# Fitting a helical minibinder to an XRE-family regulator

The chemical problem at this site is how to cover aromatic and aliphatic side chains that are interspersed with charges. A binder has to exclude water from the former while leaving the latter either solvated or paired. The target is a Paenibacillaceae transcriptional regulator containing an XRE-family helix-turn-helix domain, and the binder is a three-helix protein of 64 residues.

Target sequence: MFHERLKNLREERKIRQMDVASKIGIARTTYASYEQGFREPDQSTLLKIADFFKVDIDYLLGRADTPFSNPSSHDPLNDPEMQLFFKDWDKLSPERQEEVKAFMRAQLRIQEEINNHKK

Starting binder: SDSRREFRRLMREVIRRARADPDPAERRRFLRRIFEVPLGALVGDGVVSAREGKRYVERLLALV

A model of the two together, with the target as the first chain:
Amino acid sequence: MFHERLKNLREERKIRQMDVASKIGIARTTYASYEQGFREPDQSTLLKIADFFKVDIDYLLGRADTPFSNPSSHDPLNDPEMQLFFKDWDKLSPERQEEVKAFMRAQLRIQEEINNHKK
Amino acid sequence: SDSRREFRRLMREVIRRARADPDPAERRRFLRRIFEVPLGALVGDGVVSAREGKRYVERLLALV
Repeated sequence: MFHERLKNLREERKIRQMDVASKIGIARTTYASYEQGFREPDQSTLLKIADFFKVDIDYLLGRADTPFSNPSSHDPLNDPEMQLFFKDWDKLSPERQEEVKAFMRAQLRIQEEINNHKK
Repeated sequence: SDSRREFRRLMREVIRRARADPDPAERRRFLRRIFEVPLGALVGDGVVSAREGKRYVERLLALV
């Protein structure tokens, strides 16, 4: 359960084992053993892994079925500065708000099309 | 409102995609490209000052 979820999280983000290991401060071979199920991380390392992937530790441990069983605990947009940002967003006219959202959707879509142009 | 909720959802998707890139310079470039128009609208329509807009950019970059 844990090793499969760990591997899936990394592969969904398309990053290497070395990238995770370097960020959390352990050897790549040690990290690989966690994904293979040969070793289990201690509590400190497990917390670093959960923080790196931005998921609840309960998901990694198989206690929850979704990565975000407590949806506000890891949301970076819940800080006070972002609350001010959203209040300022509300001051744009409805037409400007729709223009901005349309731009953001288009940029996200264009990136996906660029990645798929290798046909 | 529905508009704010949708904008928040789009921002979450941008942050999620940016965090998937291991290169900090690429994360920054992606965020700057996506948020150029949103922050330009806030500053250009007089909702925030240029200084306030810069502070929001720095805060957003710190999230990735």

All structures and binding outcomes here are computed predictions, and none has been measured experimentally. Each round makes substitutions in the best design so far, called the reference. Substitutions are always in the binder, and residues numbered above 64 always belong to the target.

## Helices 1 and 3 around target F85

Round 1 makes F7Q+V14T in helix 1, where F7 lies against target F85, F86, W89 and M104, and V14 meets L108. This binder is predicted to bind about as strongly as the reference, which stays unchanged. Q7 keeps F86 and W89 and reaches K101, while T14 only grazes the target. Despite its aromatic neighbours, position 7 apparently does not require a ring.

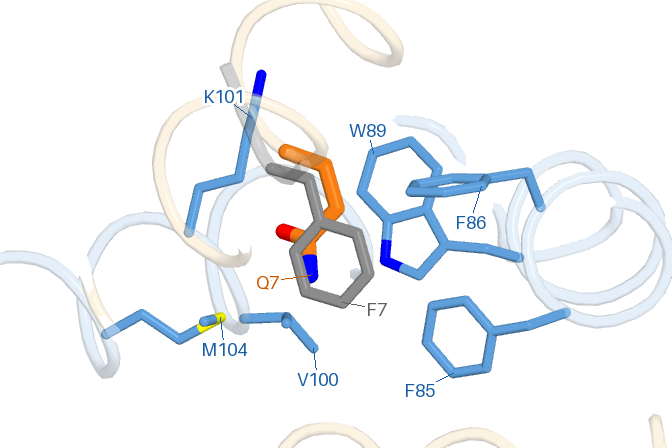
F7Q beside target F85, F86, W89 and K101, with the old side chain gray, the new one orange and target residues blue. Each close-up shows one of several predicted models, with close polar atoms joined by dashes; some don't hold up in repeat predictions, and the text doesn't count them.

Round 2 tries V48I+Y56Q. V48, in a loop, touches target D88, while Y56 on helix 3 rests on E81 and F85 and hydrogen-bonds to D88 and the backbone of L84 and F85. Built into the reference, the pair loosens predicted binding. I48 scarcely reaches D88, and Q56 keeps only F85. Losing the tyrosine's polar contacts without replacement is a plausible cause, though V48I may contribute.

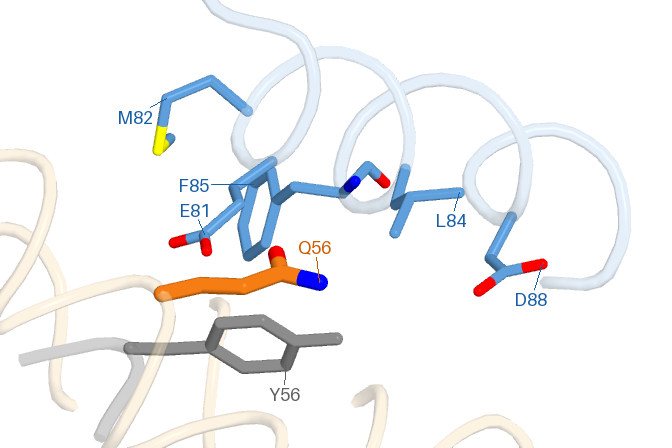
Y56Q with target E81, L84, F85 and D88.

Round 3 makes R55N+Y56Q, replacing the same tyrosine along with an arginine that forms a salt bridge to target E81. The predicted effect is to reduce affinity. N55 has no stable contact, and Q56 lies on L84 and F85 without hydrogen bonds. Suspicion falls on the shared glutamine, although it is never tested alone.

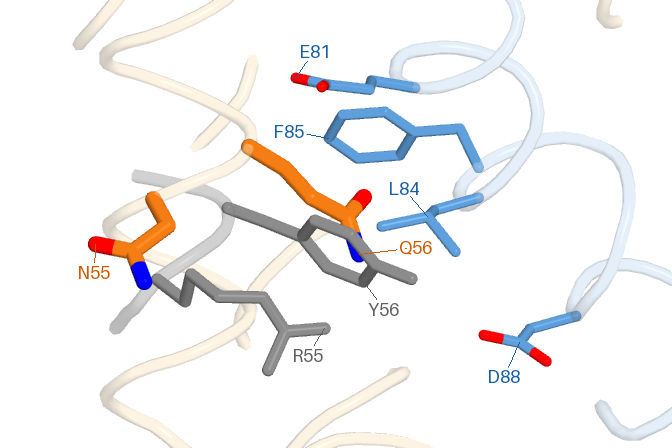
R55N+Y56Q near target E81, L84, F85 and D88.

## Helix 2 and its neighbours on helix 3

Round 4 combines F35L+L42E+D45E+L63E. Binder F35 touches target M104, L42 sits among F85, D88 and L92, D45 pairs with R96, and L63 covers P76 and M82. The variant's computed affinity decreases. L35 and E42 lose steady contact, E45 only brushes its partners, and E63 keeps just P76. A carboxylate at position 42 looks especially unsuitable, since it would face hydrophobic side chains and the like charge of D88.

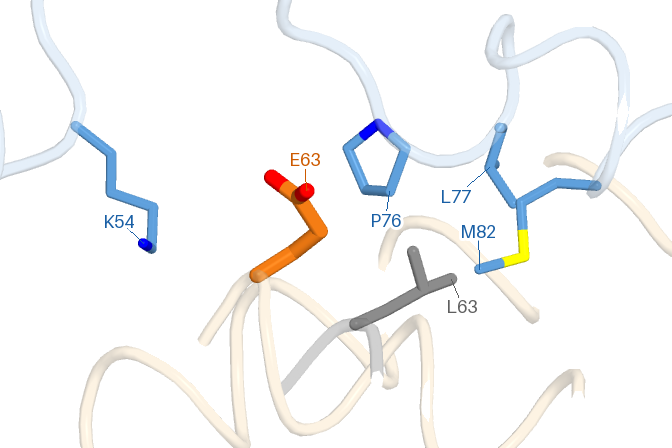
L63E with target K54, P76, L77 and M82.

Round 5 evaluates R33Q+I34N+A41Q+Y56W. R33 hydrogen-bonds to target Q111, I34 lies on M104 and Q107, A41 touches L92, and Y56 makes its hydrogen bonds around F85. This binder is predicted to bind far more weakly than the reference. The pose shifts: W56 now meets F85, L92 and V100, N34 bonds to Q111, and Q33 and Q41 are disengaged. The bulkier ring and the more polar helix 2 may both disturb the fit.

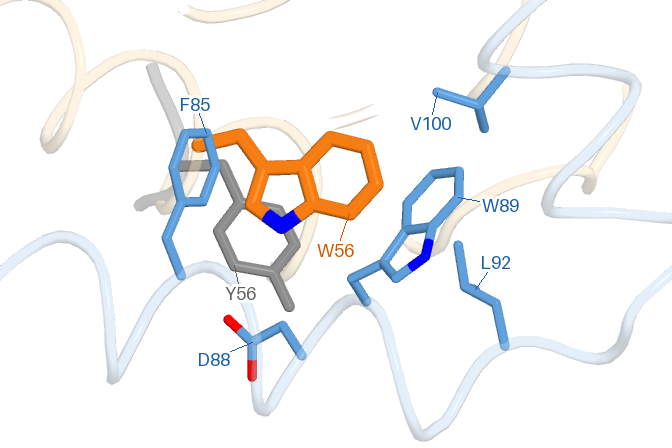
Y56W with target F85, W89, L92 and V100, the old binder superimposed on the new pose.

Round 6 introduces F35Y+L60Y, where F35 contacts target M104 and L60 contacts M82. Together they weaken modelled binding. Y60 still touches M82, but Y35 has no steady partner, and binder P38 comes away from F103 and M104. The added bulk and hydroxyl groups may keep helix 2 from seating closely.

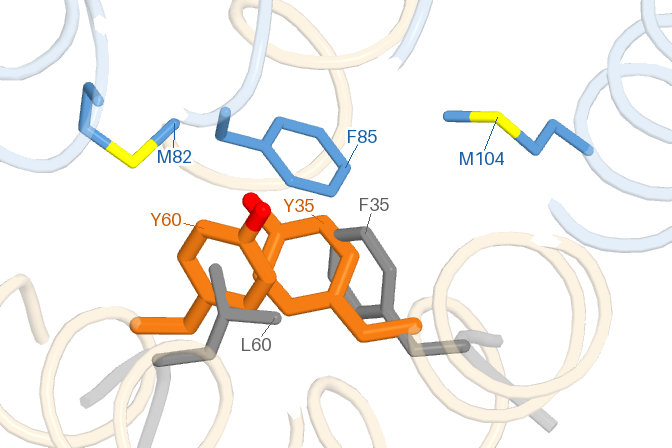
F35Y+L60Y with target M82, F85 and M104.

## The surface around target W89

Round 7 makes R4Q+A41L. R4 lies along target F86 and W89 and pairs with D90, while A41 touches L92. The combination is predicted to be affinity-reducing. Q4 keeps the packing and bonds to the F86 backbone, but holds D90 with only a hydrogen bond, and L41 meets R96 instead of L92. Either the lost charge pair or the extra bulk at 41 could be responsible.

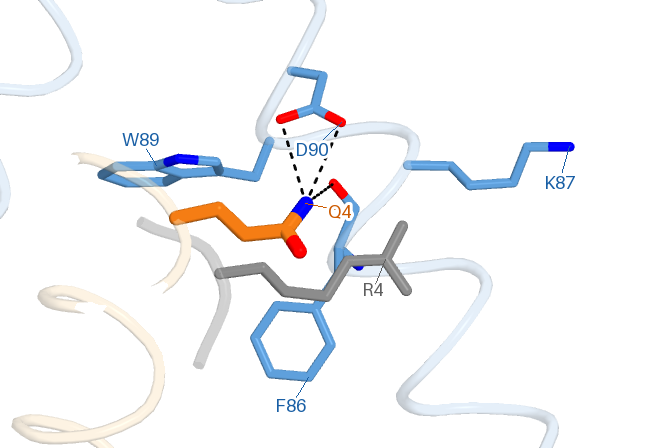
R4Q beside target F86, W89 and D90.

Round 8 tries L10N+Y56R. L10 nestles against target K101, M104 and R105, and Y56 spans the stretch from E81 to D88. Predicted affinity falls. R56 lies on L84 and forms a salt bridge with D88, whereas N10 gives up the leucine's partners for L108. Since the arginine finds complementary chemistry, lost hydrophobic packing at 10 seems the likelier cause.

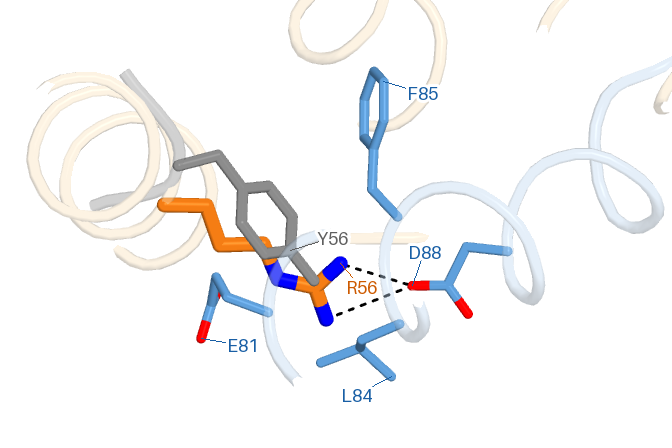
Y56R with target E81, L84, F85 and D88.

Round 9 combines S3W+R19L+L42K+V47Q. S3 hydrogen-bonds to target Q97 and K101, R19 lies by target K54 and P76, L42 covers F85, D88 and L92, and V47 touches D88 and K91. This binder is expected to bind much more weakly than the reference, which is still the starting design. W3 trades hydrogen bonds for packing, L19 nearly leaves the target, and K42 and Q47 bond to its backbone. K42 touches W89 but loses the leucine's partners. Both charges at 42 have now forfeited those contacts, suggesting a preference for a nonpolar residue.

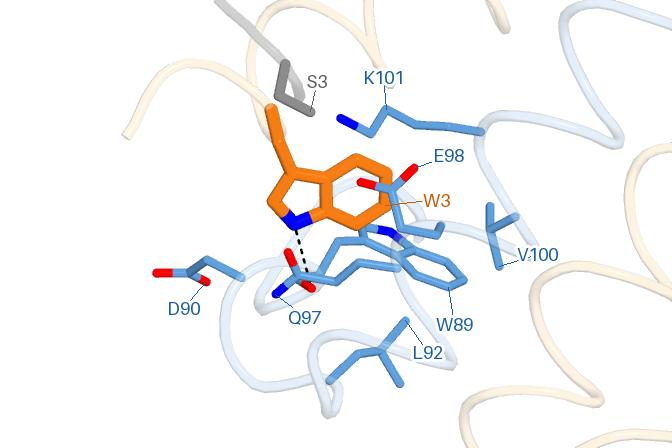
S3W among target W89, Q97 and K101.

## Along helix 1 and across to the acidic stretch

Round 10 makes E13R+R17T. Both original residues touch target L108, and R17 also bonds to its backbone and pairs with E112. Introduced into the reference, the substitutions tighten predicted binding, and this design becomes the new reference. R13 takes over the E112 salt bridge while staying on L108, and T17 meets Q111. Moving the positive charge back one turn also removes an acid from the neighbourhood of E112, which probably helps.

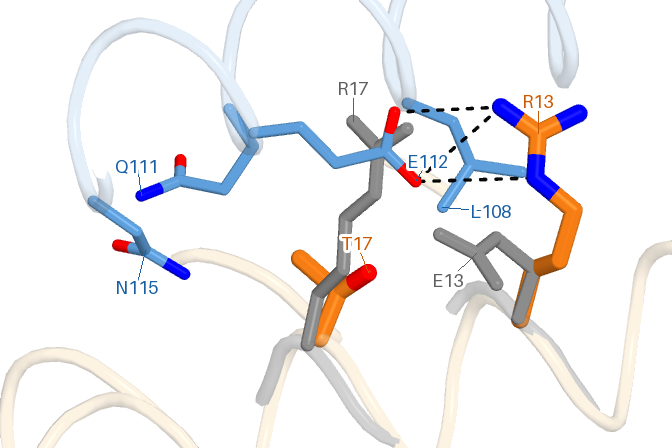
E13R+R17T with target L108, Q111, E112 and N115, the old binder superimposed on the new pose.

Round 11 tests E6A+R12W+Y56W+R59E. E6 forms salt bridges with target K101 and R105, R12 with D75, and R59 with D79, while Y56 hydrogen-bonds to D88. The computed effect is a large reduction in affinity. All those polar links disappear: A6 is barely in contact, W12 lies on P67 and L77, W56 on L84 and F85, and E59 against E81. Removing charge pairs while placing an acid beside an acid likely explains much of the loss.

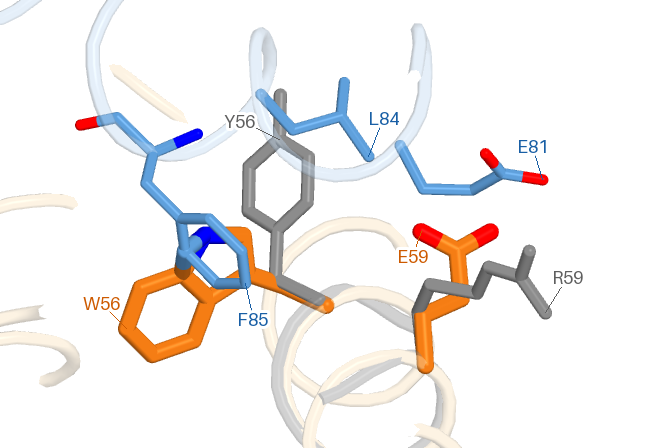
Y56W+R59E with target E81, L84 and F85, the old binder superimposed on the new pose.

Round 12 makes R4K+F7M+M11Q+A62V. R4 pairs with target D90, F7 sits in the aromatic cluster, M11 lies on L77, F85 and F86, and A62 has no steady contact. The variant's predicted affinity decreases. K4 keeps the salt bridge, M7 keeps most of the ring's partners, Q11 has the methionine's neighbours, and V62 grazes target K54. The contacts explain little, though burying an amide at 11 could be costly.

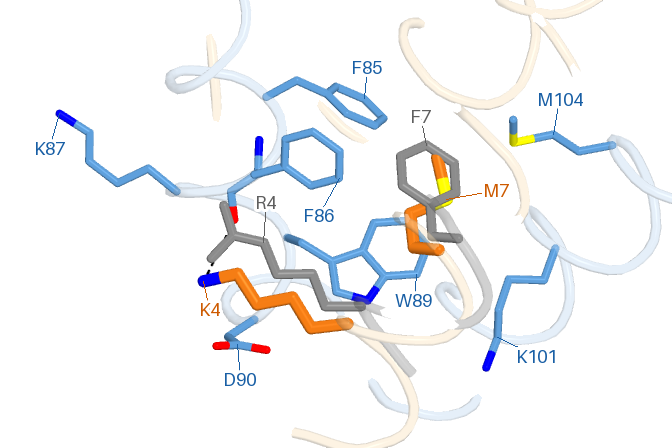
R4K+F7M beside target F85, F86, W89, D90 and M104.

## Helices 2 and 3 against target M104 and M82

Round 13 evaluates I34W+L60I. I34 rests on target M104, Q107 and L108, and L60 on M82. This binder is predicted to bind more weakly than the reference. Both new residues keep the same partners, so the immediate contacts offer no explanation. Binder T17 does lose Q111, perhaps as the interface adjusts to the indole.

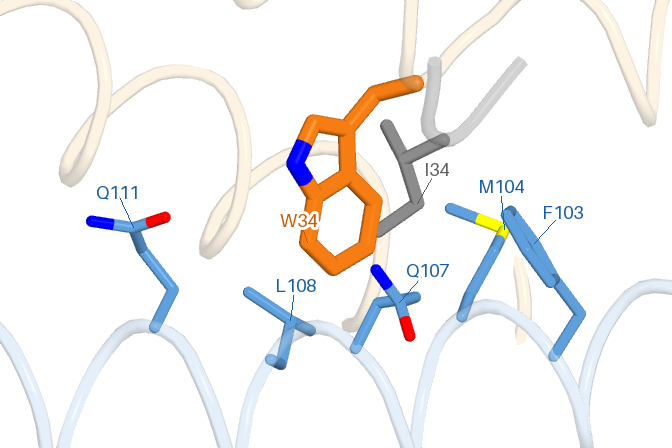
I34W with target M104, Q107, L108 and Q111.

Round 14 tries R33I+I34V, replacing that same isoleucine and an arginine that hydrogen-bonds to target Q107 and Q111. The pair roughly preserves modelled binding and is not carried forward. I33 leans on Q107, and V34 keeps only M104. The arginine's hydrogen bonds seem dispensable, perhaps because water serves those glutamines equally well.

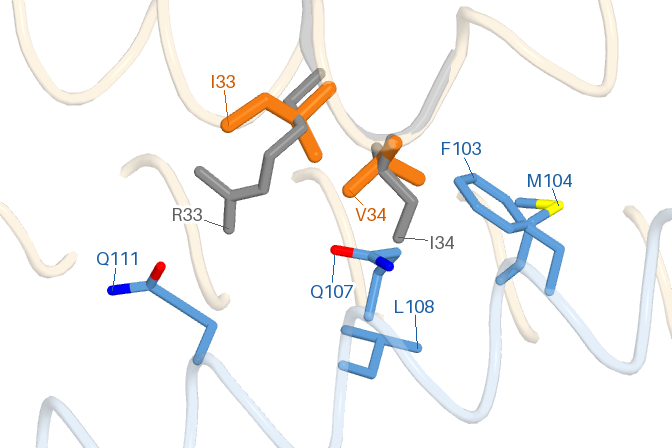
R33I+I34V with target M104, Q107, L108 and Q111.

Round 15 makes V37A+R59E. V37 touches target F103, and R59 lies across D79, E81 and M82, pairing with D79. The change is predicted to be strongly affinity-reducing. A37 still reaches F103, but E59 leaves the arginine's partners for L84. Both designs containing R59E fare much worse, which points to repulsion from this acidic stretch, although neither isolates it.

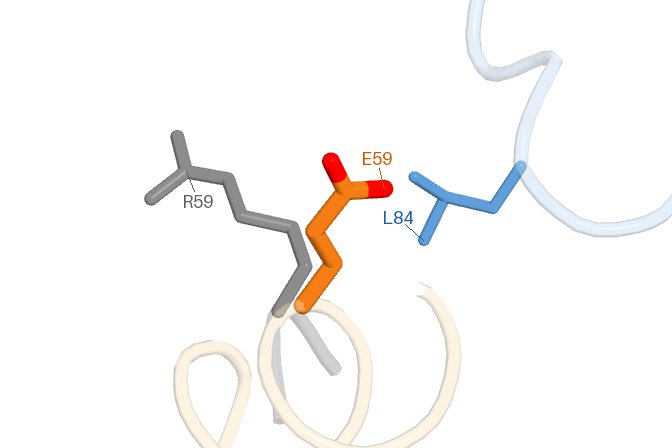
R59E beside target L84, the old binder superimposed on the new pose.

## The aromatic centre

Round 16 combines D21N+P38A+L42F+Y56R. D21, in a loop, pairs with target K118, and P38 rests on V100, F103 and M104. L42 covers F85, D88 and L92, and Y56 lies along E81, L84 and F85 while bonding to D88. Predicted affinity increases, and the variant becomes the reference. F42 keeps the leucine's partners and adds W89, A38 meets F85, R56 pairs with E81, and N21 hydrogen-bonds to K118. Fuller hydrophobic packing at 42 is an attractive explanation, but the credit cannot be divided. Y56R also appeared in round 8, so the outcome depends on what accompanies it.

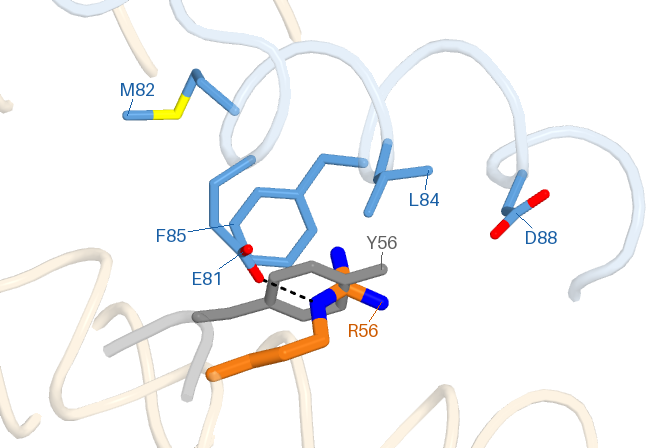
Y56R with target E81, M82, L84, F85 and D88.

Round 17 makes R5D+F7V. R5 has no steady target contact, while F7 touches F85, F86, W89, V100 and M104. This binder is predicted to bind more strongly than the reference and replaces it. V7 lies against F86, W89, K101 and M104, D5 stays clear of the target, and binder R56 gains a salt bridge with D88. A smaller residue at 7 may ease packing now that F42 also reaches W89, and an aspartate near the N-terminus may stabilize helix 1. Neither idea is tested separately.

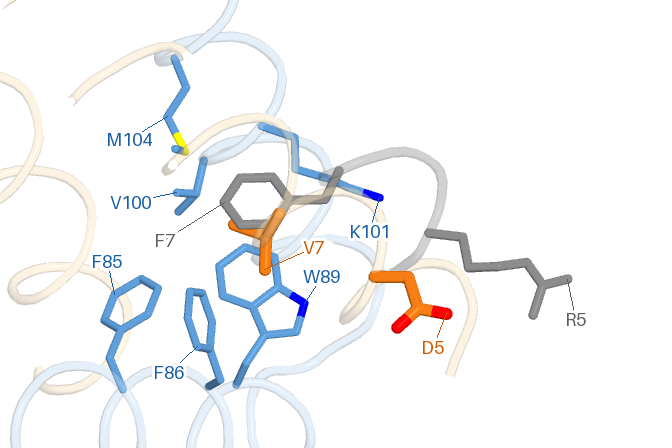
R5D+F7V with target F85, F86, W89, K101 and M104.

## The interface as a whole

The best design is the one from round 17, which carries R5D+F7V+E13R+R17T+D21N+P38A+L42F+Y56R. It is predicted to bind far better than the start, and its interface is modelled with confidence.

Final binder: SDSRDEVRRLMRRVIRTARANPDPAERRRFLRRIFEVALGAFVGDGVVSAREGKRRVERLLALV

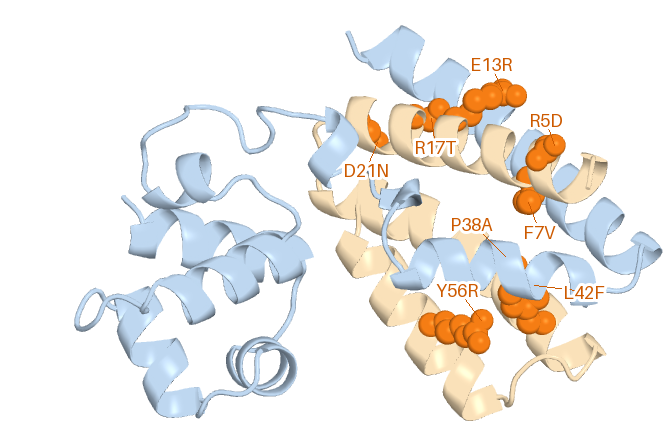
The final complex, with the target pale blue, the binder pale orange and side chains that differ from the start as orange spheres.

The predictions favor a nonpolar centre over target F85, F86, W89 and M104, supplied by binder V7, L10, M11, I34, A38 and F42, with L60 and L63 covering M82. Position 42 appears to suit a large hydrophobic side chain, whereas position 7 needs no ring and even tolerates glutamine. Around that centre they favor complementary charge: binder arginines at 4, 12, 13, 55 and 56 face target D90, D75, E112, E81 and D88, respectively, and R59 lies beside E81. Binder E6 answers K101 and R105, and D45 answers R96.

The predictions argue most strongly against an acid at 59 and tryptophan at 56. They also disfavor either charge at 42, glutamine at 56 and, more tentatively, amides at 10 and 11 or added bulk at 34, 35 and 41. Because every round changes several residues, these preferences are inferences, but together they describe a close-fitting hydrophobic face with basic side chains along the target's acidic edge.